Interviewer: The target is a DUF814 domain-containing protein from a Lentisphaerota bacterium: MKPNPITVTFWKYDLGDGWEAWAGKTEVDNDLVSFRLAHPEDFWFHINGLPGSHVILKFTGDTEDKPEPTRQLKDAAAIAAYHSKARNAGNVAVTCTKAKFVSKPKGAKPGSVQVRQTNNLKAKPAIPKPPTDAKIILEYD

The starting nanobody, numbered sequentially along its chain, is: EVQLVESGGGLVQAGESLRLSCAASGSISSDAQMGWYRQPPGKQREGVAAINGDGIRMYAESVKGRFAISKANAKNTVYLQMNSLRPEDTAVYYCKVHTGSDFYWGQGTQVTVSS

Folding the sequences together gives this model.
Amino acid sequence: MKPNPITVTFWKYDLGDGWEAWAGKTEVDNDLVSFRLAHPEDFWFHINGLPGSHVILKFTGDTEDKPEPTRQLKDAAAIAAYHSKARNAGNVAVTCTKAKFVSKPKGAKPGSVQVRQTNNLKAKPAIPKPPTDAKIILEYD
Amino acid sequence: EVQLVESGGGLVQAGESLRLSCAASGSISSDAQMGWYRQPPGKQREGVAAINGDGIRMYAESVKGRFAISKANAKNTVYLQMNSLRPEDTAVYYCKVHTGSDFYWGQGTQVTVSS
């Protein structure tokens, strides 16, 4: 007998060169994006010091070589700022790390995490193009 | 370096089943994510199903309940069981492996579902 499936919902941004940004829609979606959908080496973004979406930057392209994500890192930071309490602000600080350095302390509320090996990026809240609404269904053994 | 070999594609009637296999050669980390994408005619490549190193399976909503992903760790092989196939499942299916910092794609296998 299998447990009931869990639906994860997120905004999906095509950032070009095979890079996508996935932003969680709810606090529960944020945890699922960060701890279930992300690969350990995906980039992870969150507005510094304010409530906001967890955003991962994932390579889904078909090229033989994975291109370095320079513009895409800036775009993902801007998306994280856009999906936050700082949405209408000027330049803000956005935390960037790898998903493997994001952890959930025991008893923490949905969406609350600890991070390490972080870098701060300055970004003005913005989306580079309209996202698509995306859903992924999780099943446990 | 990892090389991926897909097999199991073909032409079937709507309602029938196919089983895709993807064998990975080379070193795969225990936390690797393995899965399947597809590219329908004239459309962008889209995710179908994936399985994480911890065994959690992920599915696109359009295939929920019809497709099942599994892996055989001893063989570095991921499988996609596709049941109740529909014409809209027609696509080239690609195996993808994300291991460490590296990504690998198969060359693709055609699945065609006629009504």

Designer: All structures and binding outcomes here are predictions from computer models, not measurements.

Interviewer: What does F to I at position 103, in the binder's CDR3, do?

Designer: The variant is predicted to bind better and becomes the running best. Both side chains rest against target F59. Branched isoleucine may fit there more comfortably than a flat ring, though the contacts show no difference.

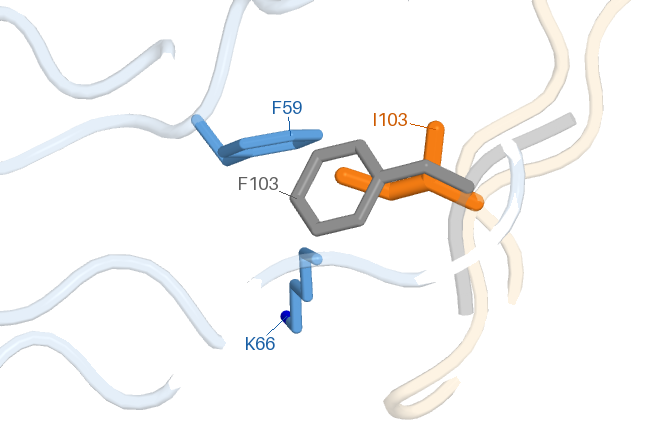
F to I at position 103 near target F59 and K66, with the old side chain gray, the new orange and target residues blue. Each close-up shows one of several predicted models, with close polar atoms joined by dashes; the discussion ignores those that don't recur across predictions.

Interviewer: And N to S at position 52, in CDR2?

Designer: Predicted affinity is lower, so asparagine stays. It hydrogen-bonds to the backbone of target R36, whereas the shorter serine makes no lasting contact. Binder S101 gains packing against target E41, but binder M58 loses target L37. Those losses together may explain the drop.

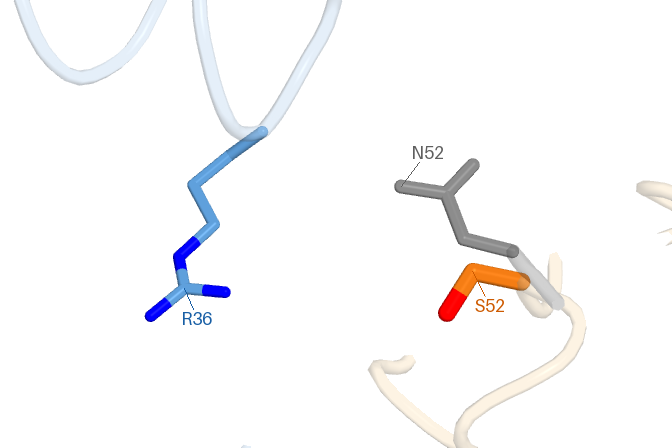
N to S at position 52, with target R36.

Interviewer: What about Q to F at position 33, in CDR1, with N to T at position 52?

Designer: This ranks better, and both mutations are kept. Glutamine only brushed the target, while phenylalanine lies against target A38 and H39. Threonine gives up the hydrogen bond and merely grazes target R36. The ring's packing may outweigh that loss, but the two effects aren't separated.

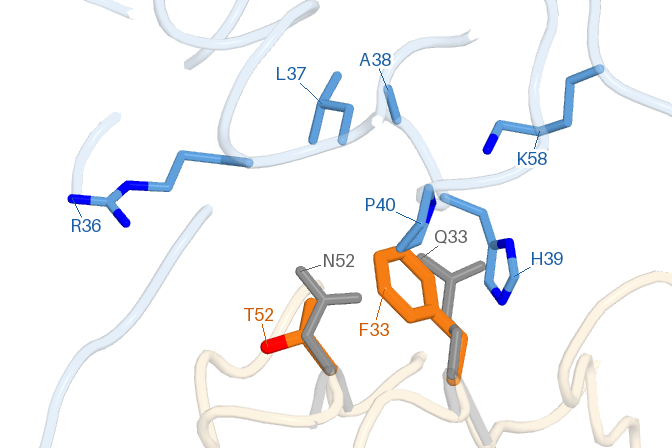
Q to F at position 33 and N to T at position 52, with target R36 through P40 and K58.

Interviewer: How does Y to N at position 59, in CDR2, fare?

Designer: It is a poorer predicted binder and is dropped. The backbone hydrogen bond to target I137 survives, but the packing against target E139 goes, and binder I56 loses target L138. Asparagine is probably too small to replace the ring.

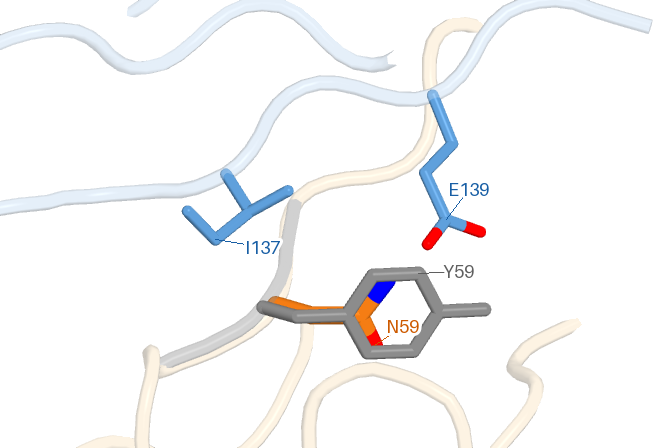
Y to N at position 59, with target I137 and E139.

Interviewer: And Y to F at position 59?

Designer: It ranks about the same, so the running best keeps tyrosine. Phenylalanine preserves both the backbone bond to target I137 and the packing on target E139, suggesting that the hydroxyl adds little here.

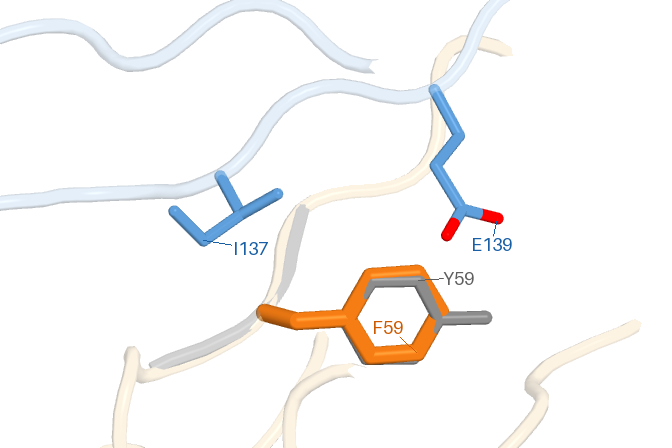
Y to F at position 59, with target I137 and E139.

Interviewer: What happens with I to L at position 56, in CDR2, plus I to N at position 103?

Designer: Predicted affinity is far lower, and neither is kept. Leucine still meets target R36, L138 and Y140. Asparagine trades packing on target F59 for hydrogen bonds to that residue's backbone and to target T63. Despite new contacts elsewhere, binder F33 loses target A38, and binder R45 loses its packing and salt bridge with target D62. Losing hydrophobic contact at 103 could be costly, but leucine may share the blame.

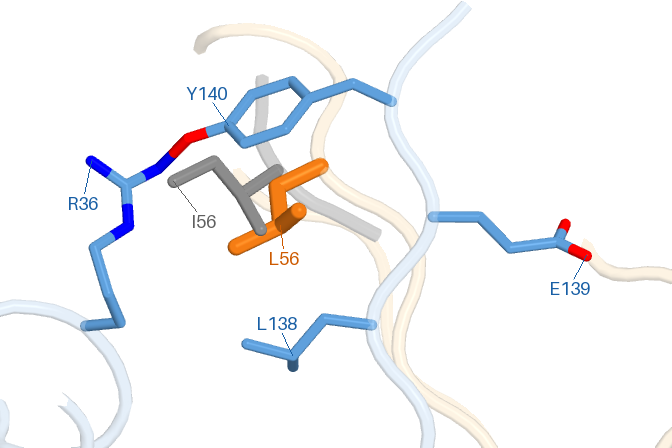
I to L at position 56, with target R36, L138, E139 and Y140.

Interviewer: How about F to W at position 33 with R to N at position 57, in CDR2?

Designer: The pair gives a better predicted binder, our new running best. The larger tryptophan covers target L37 and P40 as well as A38 and H39. Asparagine keeps the backbone bond and packing with target E139, but gives up arginine's salt bridges to target E139 and D141. Binder H98 also loses its hydrogen bonds to target H39. Broader packing plausibly compensates, although neither mutation appears alone.

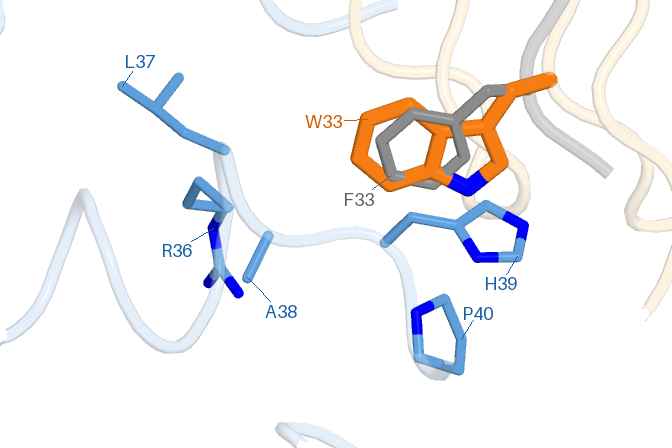
F to W at position 33, with target R36 through P40.

Interviewer: And Y to L at position 59 with S to K at position 101, in CDR3?

Designer: That ranks far worse and is set aside. Tyrosine lay against target E139, and serine sat at the edge of target E41 and K66. The variant has no reliable docked arrangement, so its contacts can't be read. Either the missing ring or the long, positive lysine could be responsible.

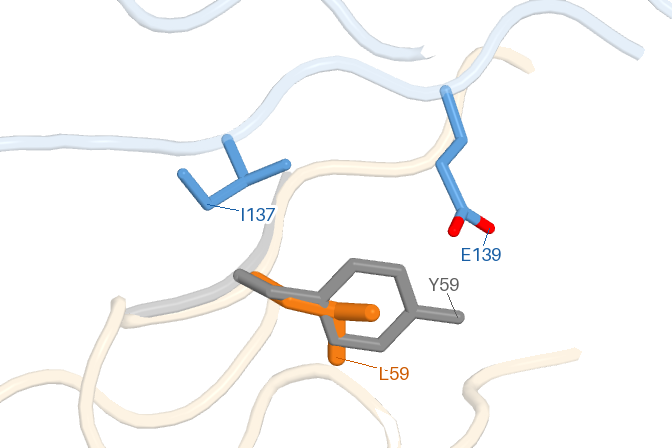
Y to L at position 59, overlaid on the earlier design's pose, with target I137 and E139.

Interviewer: What does N to I at position 57 do?

Designer: The variant is predicted to bind much worse, so asparagine remains. The binder shifts, the backbone bond to target E139 disappears, and isoleucine only skims target L138 and E139. Arginine and asparagine both supported that bond, so a hydrophobic side chain branching close to the backbone may be awkward here.

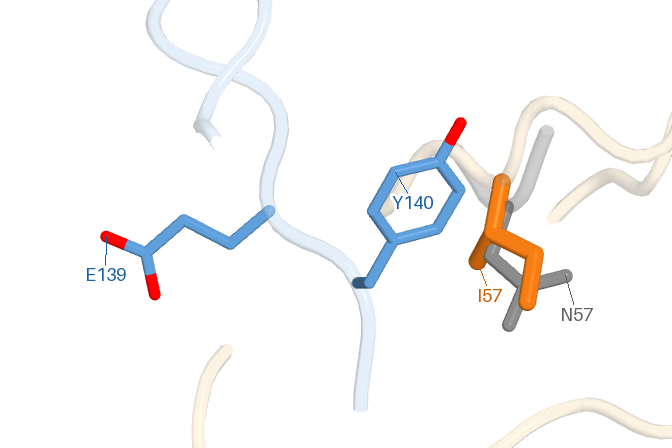
N to I at position 57, with the old binder overlaid on the new pose, near target E139 and Y140.

Interviewer: What about Y to F at position 59 on the current running best?

Designer: This time it ranks better and is carried forward. The backbone bond to target I137 and the packing on target E139 are unchanged, so they don't explain the gain. The binder now has W33 and N57, and that context may matter.

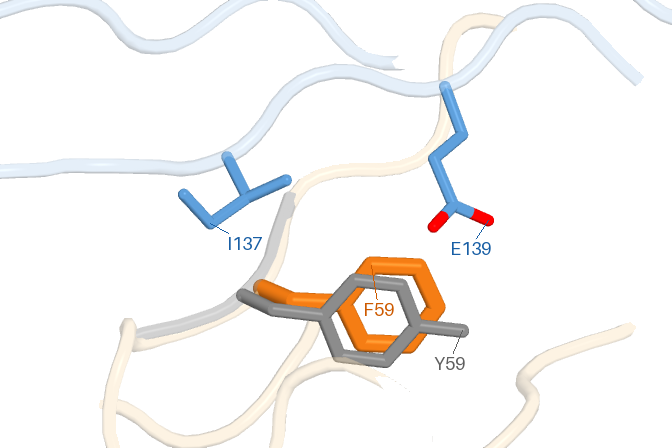
Y to F at position 59, beside target I137 and E139.

Interviewer: And D to T at position 54, in CDR2?

Designer: It is a far poorer predicted binder, so aspartate stays. Its starting salt bridge to target R36 had already faded to a glancing contact, and threonine has no stable contact at all. Binder W33 loses target P40, and binder W105 loses a backbone hydrogen bond with target E64. Aspartate may help shape the loop, since its direct contact hardly explains so large a drop.

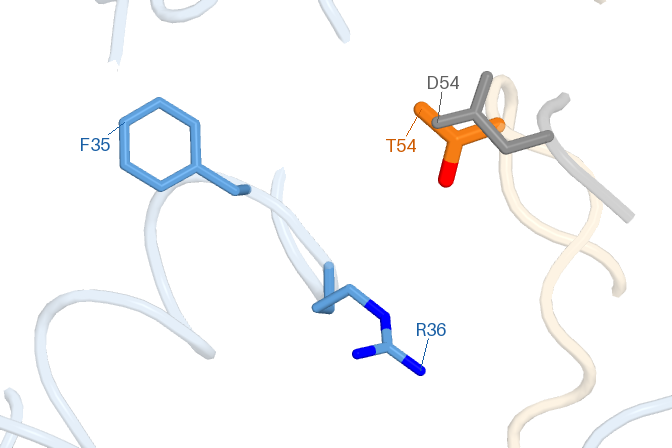
D to T at position 54, with target F35 and R36.

Interviewer: How does I to E at position 56 fare with Y to R at position 104, in CDR3?

Designer: Predicted affinity falls sharply, leaving the running best unchanged. Isoleucine nestled against target L138 and Y140, while tyrosine scarcely reached target E64. No dependable pose emerges. A charge on that hydrophobic patch is a plausible problem, but arginine can't be excluded.

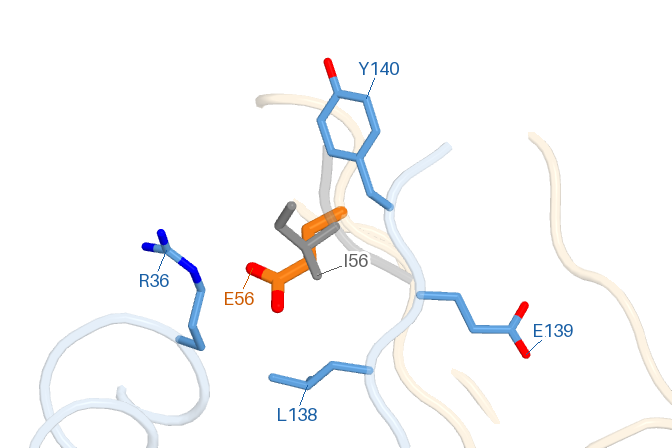
I to E at position 56, overlaid on the earlier design's pose, with target R36, L138, E139 and Y140.

Interviewer: What about N to H at position 57 with M to E at position 58, both in CDR2?

Designer: They rank far worse and are discarded. Asparagine bonded to the backbone of target E139, and methionine lay among target L37, I136 and L138. The new placement is uncertain. Burying glutamate among those greasy side chains would probably be expensive, though histidine may contribute too.

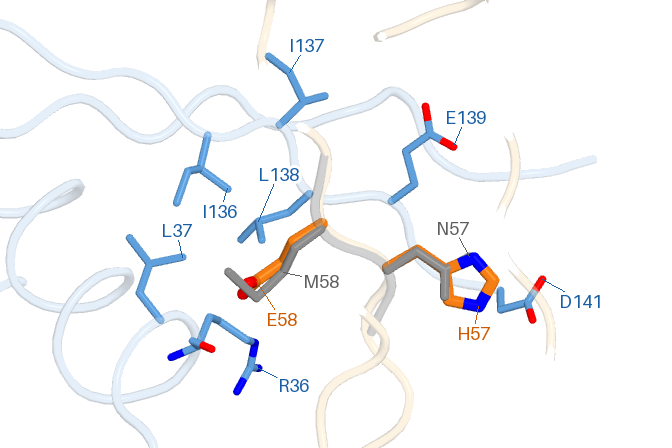
N to H at position 57 and M to E at position 58, overlaid on the earlier design's pose, with target R36, L37, I136 through E139 and D141.

Interviewer: And I to R at position 103?

Designer: This variant is predicted to bind worse, so isoleucine is retained. Arginine still leans on target F59 but brings its positive charge near target K66, and binder W105 loses its backbone bond with target E64. Charge repulsion is a likely contributor.

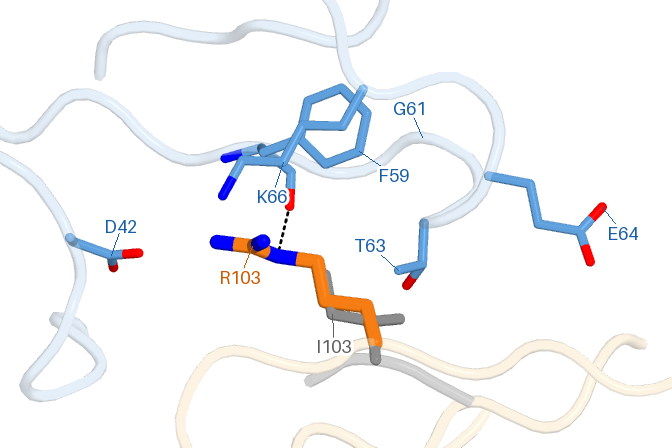
I to R at position 103, with target F59, T63, E64 and K66.

Interviewer: What happens with F to Y at position 59 plus H to R at position 98, in CDR3?

Designer: The variant ranks far worse, with no trustworthy pose, and isn't kept. Phenylalanine packed against target E139, and histidine against target H39. Earlier designs docked well with tyrosine, so the longer, charged arginine is the stronger suspect, although it isn't isolated.

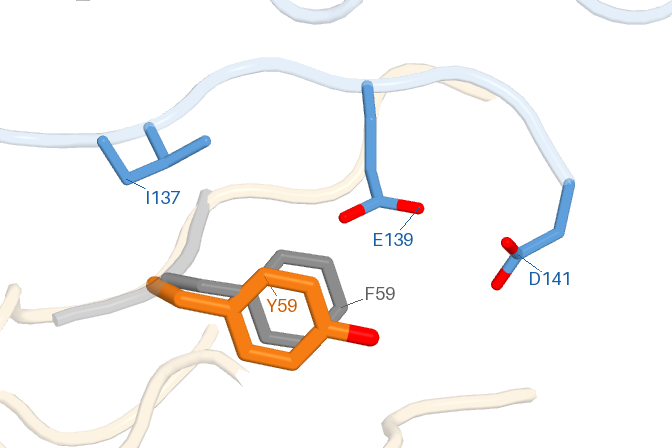
F to Y at position 59, with target I137, E139 and D141.

Interviewer: And G to E at position 100, in CDR3, with Y to D at position 104?

Designer: Predicted affinity is much lower, and both are dropped. Glycine lightly touched target H39 and E41, and tyrosine target E64. Without a convincing pose, I can only infer that the new acids are repelled by those glutamates, or that the loop needs glycine's flexibility.

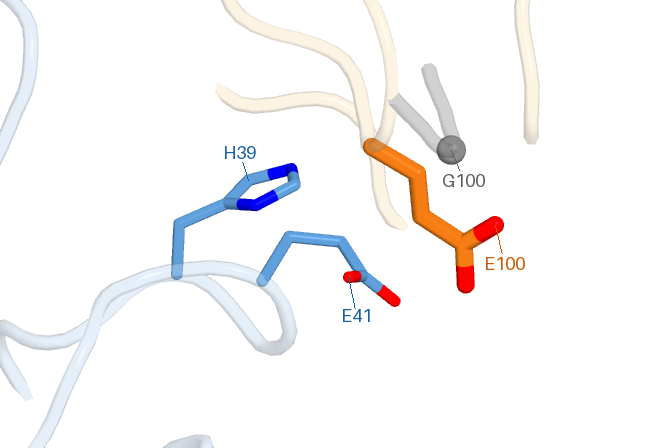
G to E at position 100, with target H39 and E41.

Interviewer: Which design is best overall?

Designer: The one carrying W33, T52, N57, F59 and I103. It ranks far better than the start, with a confidently predicted interface. Its sequence is: EVQLVESGGGLVQAGESLRLSCAASGSISSDAWMGWYRQPPGKQREGVAAITGDGINMFAESVKGRFAISKANAKNTVYLQMNSLRPEDTAVYYCKVHTGSDIYWGQGTQVTVSS

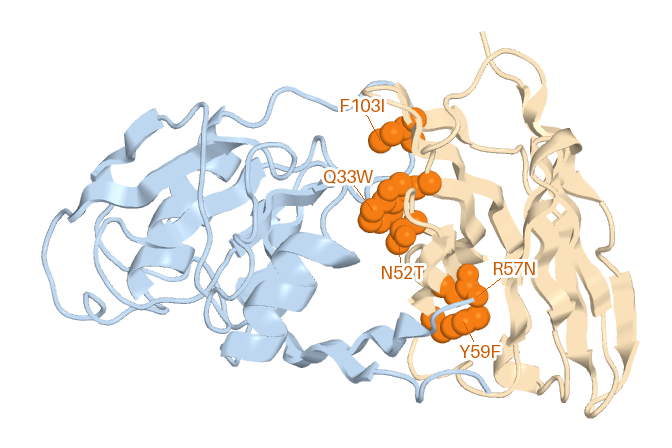
The final complex, with the target pale blue, the binder pale orange and side chains that differ from the start as orange spheres.

Interviewer: What does this target want from a binder?

Designer: The predictions favor hydrophobic packing around a backbone pairing. Binder positions 57 and 59 hydrogen-bond to the target's strand at E139 and I137, with polar asparagine suiting 57 and an aromatic ring, preferably phenylalanine, suiting 59. Hydrophobic binder I56 and M58 cover target L37, I136, L138 and Y140. A large aromatic at binder 33 spans target L37 through P40, binder H98 meets target H39, and uncharged, branched binder I103 suits target F59. In the framework, binder R45 and W105 rest on target D62, K64 rests on target I137, and E61 forms a salt bridge with target K135.

The predictions also favor keeping binder D54 and avoiding serine at 52, isoleucine at 57, asparagine at 59 and arginine at 103. New charges at binder 56, 58, 98, 100, 101 and 104 look risky as well, though that evidence comes only from paired mutations.